The target was the DUF2188 domain-containing protein from Sphingomonadaceae.

Target sequence: MDKFTLHKDAKTEKWRLEKEGSDRAVKLFDKKADATKGGALADAIGKGGGSVRIRKVDNTIQEERTIRPAKDPRKSKG

Starting nanobody, numbered sequentially: EVQLVESGGGLVQPGGSLRLSCAASGRTFSIYLMGWFRQAPGKGRELVASIWLGSGSTYYPDSVEGRFTISRDNAKRMVYLQMNSLRAEDTAVYYCAAGTWDGTGPFADYWGQGTQVTVSS

Computed backbone of the complex, before any changes:
């Protein structure tokens, strides 16, 4: 299962979603709420899903969300 | 399975500088977040700096902003805390801390033994 973290980047003051082992952001969000509401994390990390550790400004963990892989509509009929 | 060893503490005059080092060993590939905490006598531990080892993004509380700088050397498995313009209120035991994906801690799953920093004339 792919692992991600959402944390605030103090230099840019944006919320940064990044994958474990990568130094590139998957997506930047202006506000934490933009990342955590609705399906924004699922849209950003893509159809493979994964686990996201959502952190506070001081980088302590607020919560961890597991986002299931997107289902293929043809397979879900089976 | 991760060990953290701090060094570089000591006695320094107000306005002086110290550089702390934290050496990580063991399963260091599981570490994604490192930081420095401090604890003055009779007080709780206080985060003073953190760094994401991948991106290099950092965090500092207001009490040390502009005076402390955390940095990393991933090849040497080292994290550093440069402390400038030290004040008496910075006197504390400083602990290196590491967060891992396998751990359950809110920030850190592994802690060093601590190194004493004393700021006194």
């Amino acid at each position: 299962m792919d692992k991600f973290t959402l944390h605030k980047d103090a230099k840019t003051e944006k919320w940064r979603l990044e994958k474990e082992g990568s130094d590139r952001a998957v997506k930047l969000f202006d506000k934490k709420a933009d990342a955590t509401k609705g399906g924004a994390l699922a849209d950003a990390i893509g159809k493979g899903g994964g686990s996201v550790r959502i952190r506070k400004v001081d980088n302590t963990i607020q919560e961890e969300r597991t986002i299931r892989p997107a289902k293929d509509p043809r397979k879900s009929k089976g | 399975e991760v060990q953290l060893v701090e060094s570089g503490g000591g006695l320094v005059q107000p306005g002086g500088s110290l550089r702390l080092s934290c050496a990580a060993s063991g399963r260091t590939f599981s570490i994604y977040l490192m930081g420095w905490f401090r604890q003055a006598p009779g007080k709780g531990r206080e985060l003073v700096a953190s760094i994401w080892l991948g991106s290099g993004s950092t965090y500092y509380p207001d009490s040390v902003e502009g005076r402390f700088t955390i940095s990393r050397d991933n090849a040497k498995r080292m994290v550093y805390l440069q402390m400038n313009s030290l004040r008496a209120e910075d006197t504390a035991v400083y602990y290196c801390a590491a967060g891992t994906w396998d751990g359950t801690g809110p920030f850190a799953d592994y802690w060093g033994q601590g190194t004493q920093v004393t700021v006194s004339s």

All structures and outcomes here were computed, and none rests on a binding measurement.

## Variant 1

W52M, Y59M and W101F replaced three binder aromatics. Trp52 (CDR2) had contacted target Thr5, His7, Arg55 and Asn59; Tyr59 (CDR2), target Val57 and Asp58; and Trp101 (CDR3), target Lys3, Phe4, Thr5 and Glu20. Predicted affinity was lower, and the starting design remained the running best. No reliable binding mode emerged, perhaps because too much aromatic surface was removed at once.

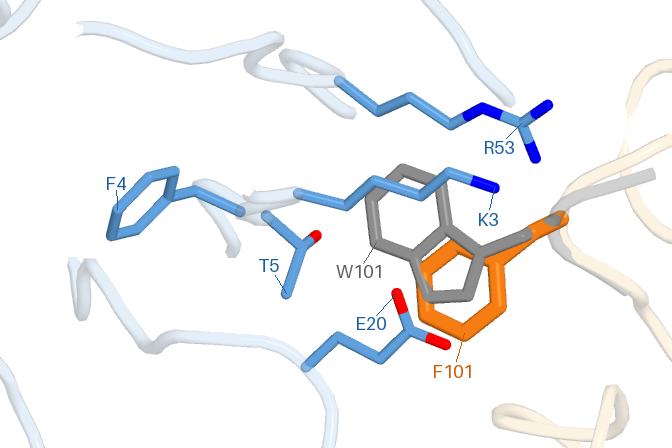
W101F overlaid on the earlier pose near target Lys3, Phe4 and Glu20, with the old side chain gray, the new orange and target residues blue. Only one of the repeated predictions is pictured each time, with dashes for its possible hydrogen bonds; the text follows the consensus of the predictions, so the two can differ.

## Variant 2

W52M and Y59M returned with G99E, at a CDR3 glycine lacking steady target contact. The variant was inferior by the score. Its placement was uncertain, so restoring binder Trp101 and adding a glutamate had not rescued the methionine pair.

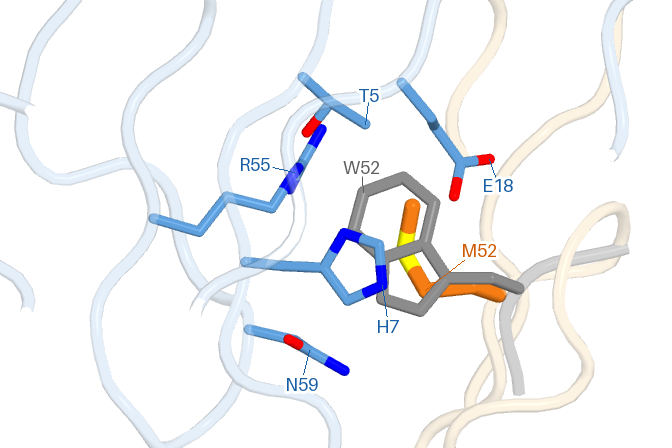
W52M beside target Thr5, His7, Arg55 and Asn59.

## Variant 3

Y32R altered a CDR1 tyrosine lying against target Glu20. P106A and F107I changed CDR3, where the proline shared a backbone hydrogen bond with target Ile61 and the phenylalanine contacted target Asn59 and Thr60. Predicted affinity fell. Without a dependable model, any pairing of the new arginine with target Glu20 remained speculative.

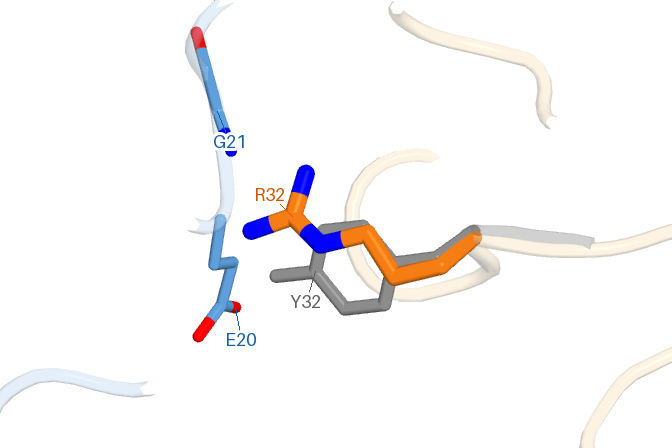
Y32R overlaid on the earlier pose near target Glu20 and Gly21.

## Variant 4

S50Q and S57G replaced CDR2 serines hydrogen-bonded to target Asn59 and Asp9, respectively, while G105M enlarged a CDR3 glycine grazing target Ile61. This combination scored as inferior. The complex was poorly defined, possibly because two short polar contacts were disturbed together.

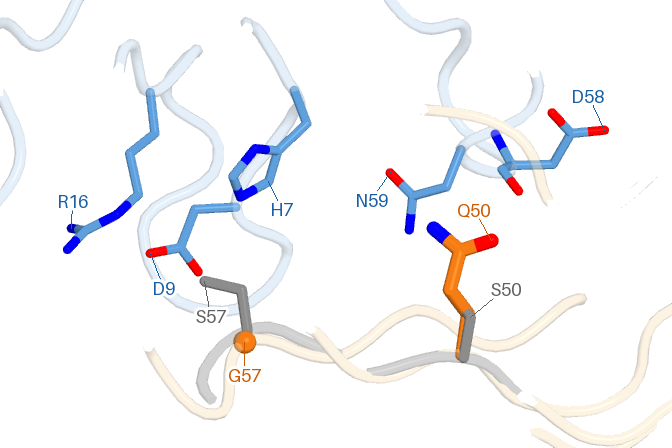
S57G and S50Q overlaid on the earlier pose near target Asp9 and Asn59.

## Variant 5

S50Y and F107L changed two binder contacts with target Asn59, and S55A changed a CDR2 serine brushing target His7 and Arg16. Predicted affinity was lower, and no clear pose formed. A tyrosine may have been too bulky for the serine's space.

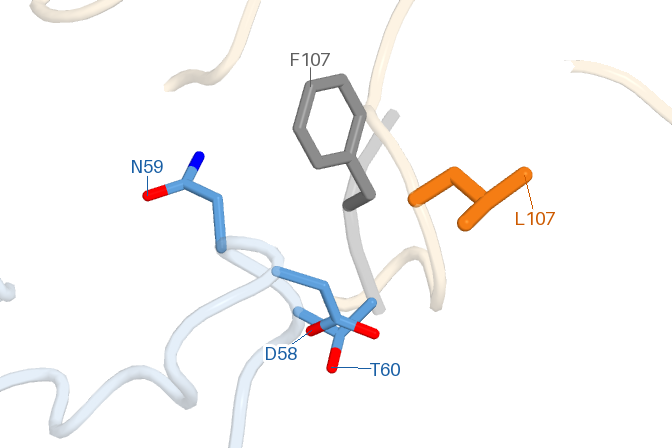
F107L beside target Asp58, Asn59 and Thr60.

## Variant 6

Y32A removed the ring next to target Glu20, D102Y replaced a CDR3 aspartate skimming target Lys3, and P106Y replaced the proline bonded to target Ile61. By the score, the result was inferior. Its docking was unresolved; losing proline's restraint might have loosened CDR3.

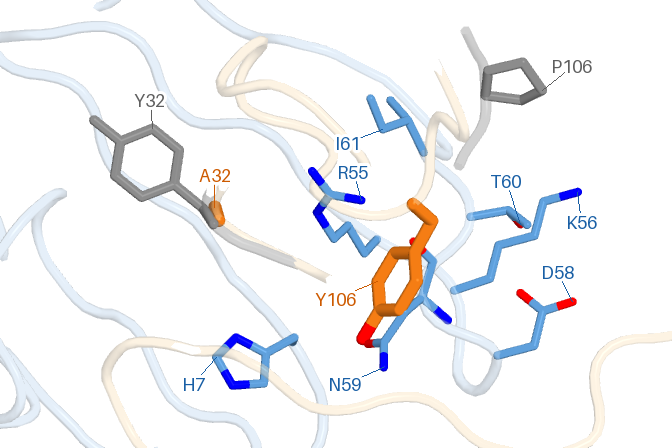
P106Y and Y32A overlaid on the earlier pose, with target Arg55, Asn59 and Ile61.

## Variant 7

S55R, Y59L and D102Y altered binder residues near target His7 and Arg16, Val57 and Asp58, and Lys3, respectively. Predicted affinity dropped, with no trustworthy pose. Adding an arginine and removing an aspartate may both have been unfavorable near basic target residues.

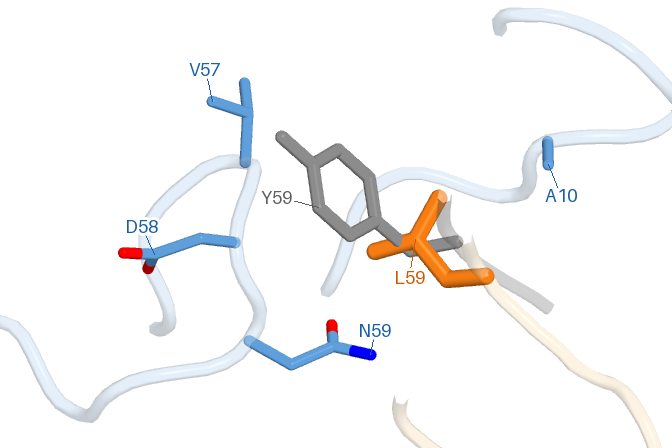
Y59L beside target Val57, Asp58 and Asn59.

## Variant 8

Y59K replaced the ring against target Val57 and Asp58, while T100F and D102G changed CDR3 residues in marginal contact with target Arg53 and Lys3. The variant was inferior by the score and could not be placed reliably. Lysine could in principle pair with aspartate, but it lacks tyrosine's flat packing surface.

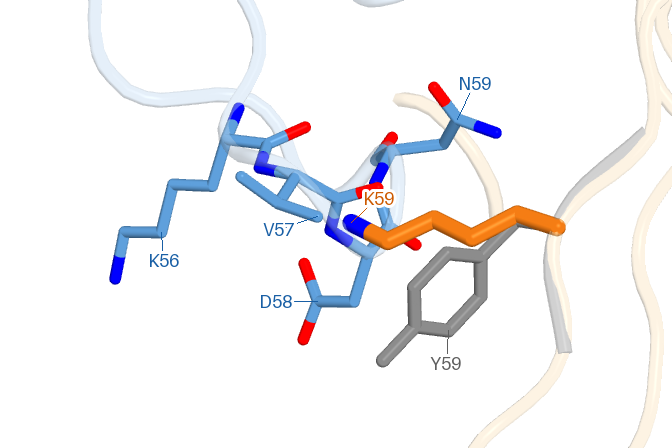
Y59K overlaid on the earlier pose near target Val57 and Asp58.

## Variant 9

Y32K put a positive charge at the contact with target Glu20, G54Y enlarged a CDR2 glycine grazing target Asp23, and F107L removed the ring against target Asn59 and Thr60. Lower affinity was predicted. No firm binding mode was available to explain why.

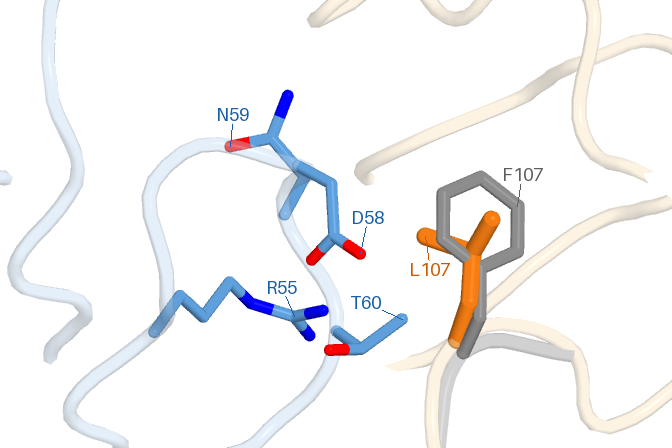
F107L near target Arg55, Asn59 and Thr60.

## Variant 10

L33T shortened a CDR1 leucine resting on target Asn59, while T100D and G105S changed residues lightly touching target Arg53 and Ile61. The score placed this variant below the running best. Its pose was uncertain, leaving no evidence that the added aspartate reached the target arginine.

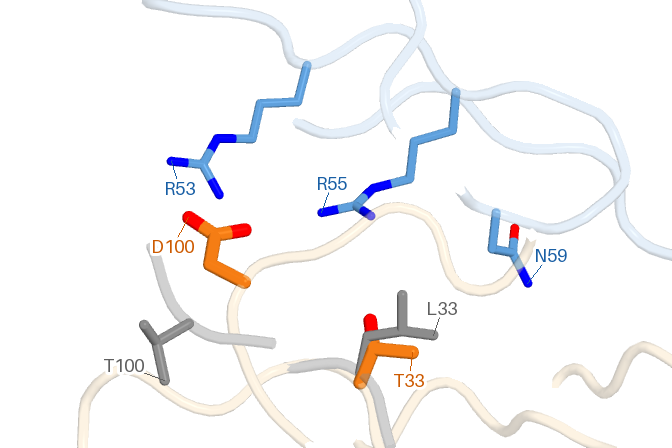
T100D and L33T overlaid on the earlier pose near target Arg53, Arg55 and Asn59.

## Variant 11

L33I and F107G changed two residues packed against target Asn59, and S57N replaced the hydrogen-bond partner of target Asp9. Predicted affinity declined, and no convincing complex formed. Glycine would both remove packing surface and make CDR3 more flexible, a plausible cost.

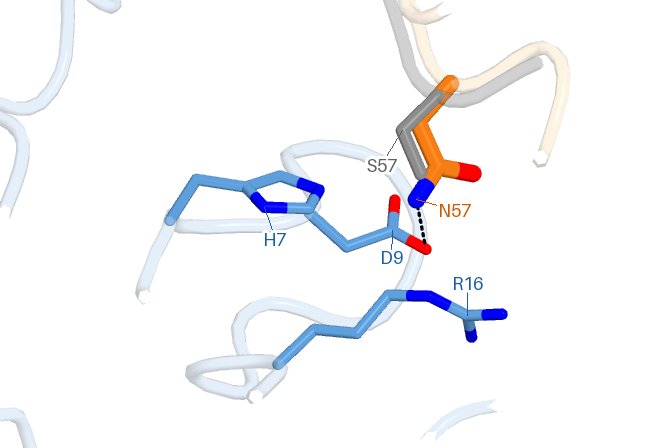
S57N beside target His7, Asp9 and Arg16.

## Variant 12

L33N and F107L again altered the contacts with target Asn59, accompanied by T58S at a CDR2 threonine brushing target Ala10. The outcome was inferior by the score. The pose was ambiguous, though reduced hydrophobic surface could have contributed.

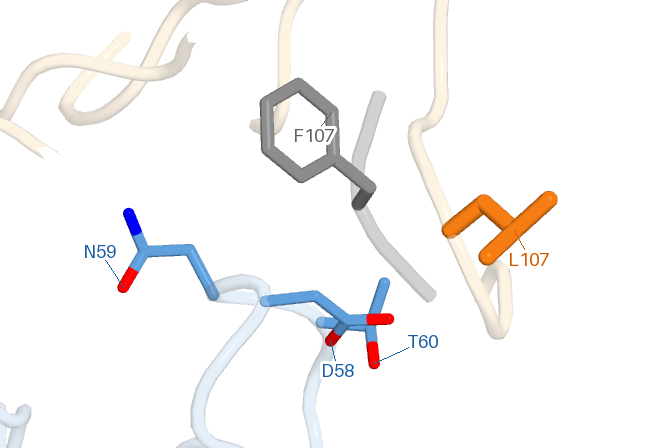
F107L with target Asp58, Asn59 and Thr60.

## Variant 13

W52R replaced the tryptophan spanning target Thr5, His7, Arg55 and Asn59, while S55R and G105R changed residues at the margins of target Arg16 and Ile61. Predicted affinity was lower, without a settled pose. Three added arginines may have been repelled by the target's own basic side chains.

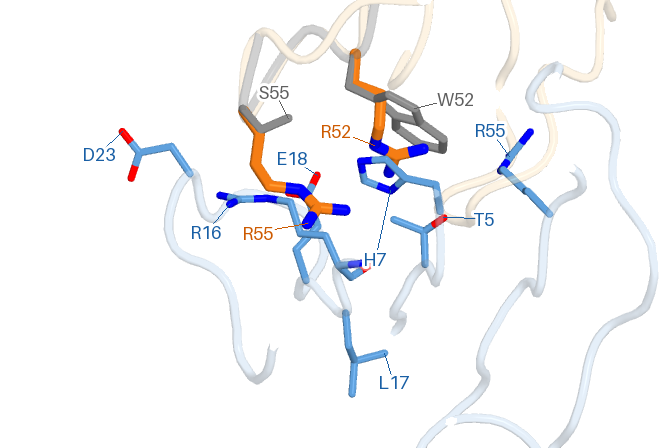
W52R and S55R overlaid on the earlier pose near target His7, Arg16 and Arg55.

## Variant 14

Y59P removed the ring against target Val57 and Asp58, while D102L and G105E altered faint contacts with target Lys3 and Ile61. This variant was inferior by the score and lacked a credible pose. Proline may have distorted the binder strand as well as removing the tyrosine's packing.

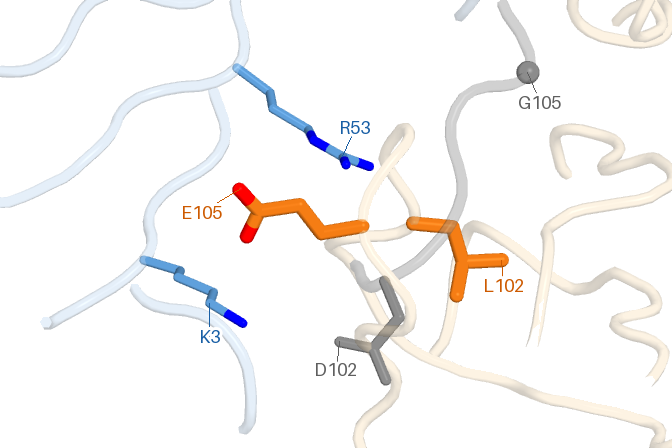
D102L and G105E with target Lys3 and Arg53.

## Variant 15

Y32P replaced the tyrosine against target Glu20, W52M the tryptophan hydrogen-bonded to target Asn59, and G99E the glycine without steady contact. Predicted affinity was higher, and all three substitutions entered the new running best.

Binder Glu99 formed salt bridges with target Arg53 and Arg55 and packed against target Ile61, while binder Pro32 just reached both arginines. Binder Met52 retained packing with target His7, Arg55 and Asn59, though not the hydrogen bond. Binder Ser50 gained a hydrogen bond to the target Asp58 backbone, and binder Ser55 one to target His7. Binder Ser57 lost its bond to target Asp9, and binder Phe107 its contact with target Asn59.

Charge complementarity probably helped. However, variant 2 had also carried W52M and G99E, so the benefit apparently depended on adding Pro32, keeping Tyr59 in the binder, or both.

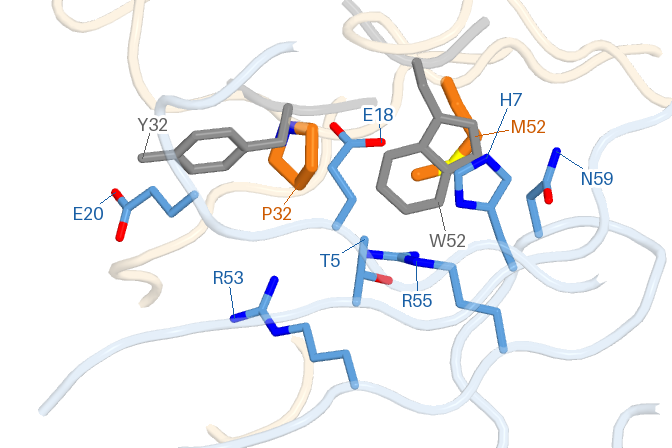
W52M and Y32P near target His7, Glu20, Arg53, Arg55 and Asn59.

## Variant 16

F29S changed a CDR1 phenylalanine without steady contact. T100V replaced a threonine now hydrogen-bonded through its backbone to target Arg53, and G103H a CDR3 glycine grazing that arginine. Predicted affinity fell below that of the running best.

Binder Val100 and His103 both made backbone bonds to target Arg53, and binder Ser29 brushed target Glu20. Elsewhere, binder Leu47 and Ser50 lost contacts with the target loop at Asp58 and Asn59, suggesting an unfavorable shift across the interface.

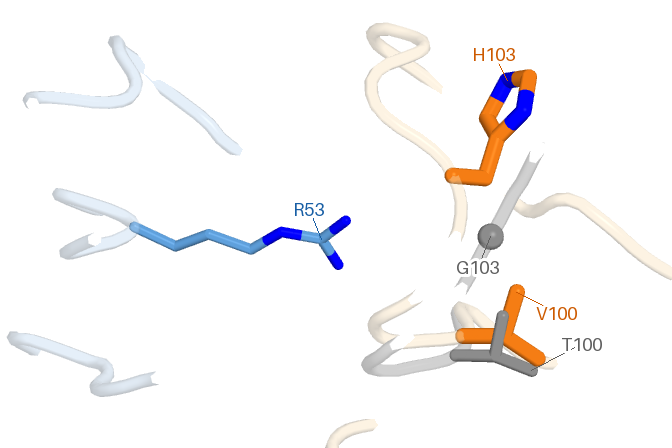
T100V and G103H beside target Arg53.

## Variant 17

Y59M removed the ring against target Val57 and Asp58. T100V and W101F changed two residues backbone-bonded to target Arg53, the tryptophan also covering target Lys3, Phe4, Thr5 and Glu20. The variant was far inferior by the score, and its placement became unreliable. Binder Tyr59 was again a suspect, although its effect was not isolated.

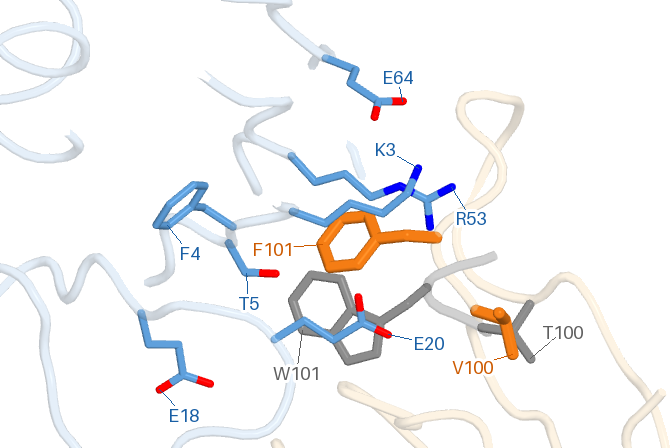
W101F and T100V near target Lys3, Phe4, Glu20 and Arg53.

## Variant 18

W101F was combined with T58P, at a threonine skimming target Ala10 and Asn59, and A108P, at a CDR3 alanine without steady contact. Predicted affinity was much higher, and the running best took on all three substitutions.

Binder Phe101 kept the tryptophan's contacts and added packing against target Arg53. Binder Pro58 only grazed target Ala10, and binder Pro108 made no steady contact. Binder Ser30 gained a hydrogen bond to target Glu20, while binder Leu33, Leu47 and Ser50 lost contacts around target Asp58 and Asn59.

The smaller ring may have fitted better, and the prolines may have stiffened the loops in a suitable shape. Since W101F had also appeared in variants 1 and 17, it could not be credited alone.

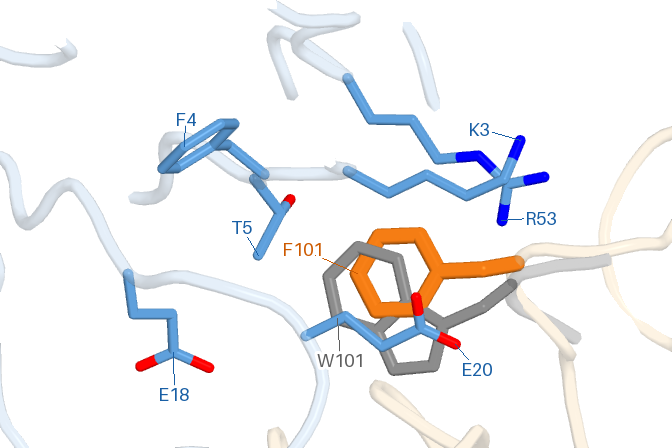
W101F beside target Lys3, Phe4, Thr5, Glu20 and Arg53.

## Variant 19

F29S replaced a phenylalanine now brushing target Glu20 and Gly21, Y59M the tyrosine against target Asp58, and G103H a glycine backbone-bonded to target Arg53. Predicted affinity was much lower, and the substitutions were discarded.

The replacements largely kept those contacts. Binder Leu33 and Met52 gained packing on target Arg55 and Thr5, respectively, but binder Ser30 lost its bond to target Glu20 and binder Phe101 its contact with target Thr5. These modest changes did not fully explain the large decline.

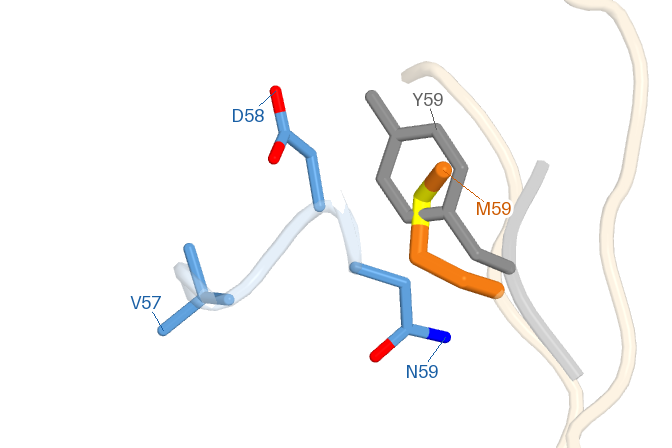
Y59M beside target Val57, Asp58 and Asn59.

## The resulting design

Variant 18 was the overall best, carrying Y32P, W52M, T58P, G99E, W101F and A108P. Its interface was confidently modelled, and its predicted affinity was far higher than that of the starting design.

Final sequence: EVQLVESGGGLVQPGGSLRLSCAASGRTFSIPLMGWFRQAPGKGRELVASIMLGSGSPYYPDSVEGRFTISRDNAKRMVYLQMNSLRAEDTAVYYCAAETFDGTGPFPDYWGQGTQVTVSS

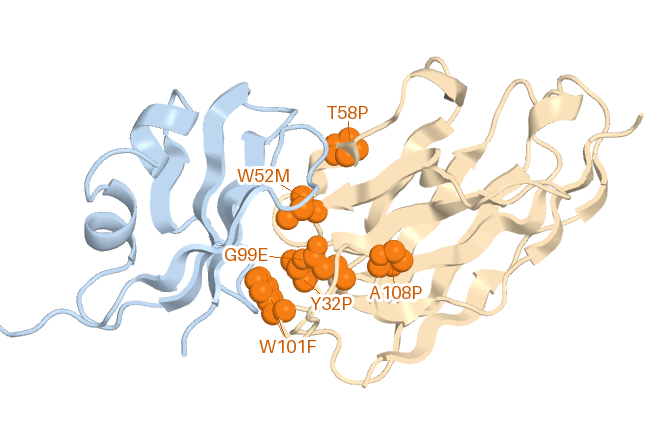
The final complex, with the target pale blue, the binder pale orange and substituted side chains as orange spheres.

The predictions favored an acidic side chain at binder position 99, facing target Arg53 and Arg55, with the backbone of binder residues 100, 101 and 103 also bonding to target Arg53. Packing came from an aromatic at binder position 101 over target Lys3, Phe4, Thr5 and Glu20, a methionine at binder position 52 against target His7, Arg55 and Asn59, and binder Tyr59 against target Asp58. Small hydroxyl side chains at binder positions 30, 55 and 57 suited target Glu20, His7 and the Ala10 backbone, respectively. Prolines at binder positions 32, 58 and 108 accompanied the gains, possibly by shaping the loops.

Binder Asp102 remained near the like charge of target Glu20, but no variant replacing it scored higher. With the caveat that substitutions were always tested in groups, the predictions argued against replacing binder Tyr59 or Phe107, combining F29S with G103H, or adding positive charge opposite the target's arginines.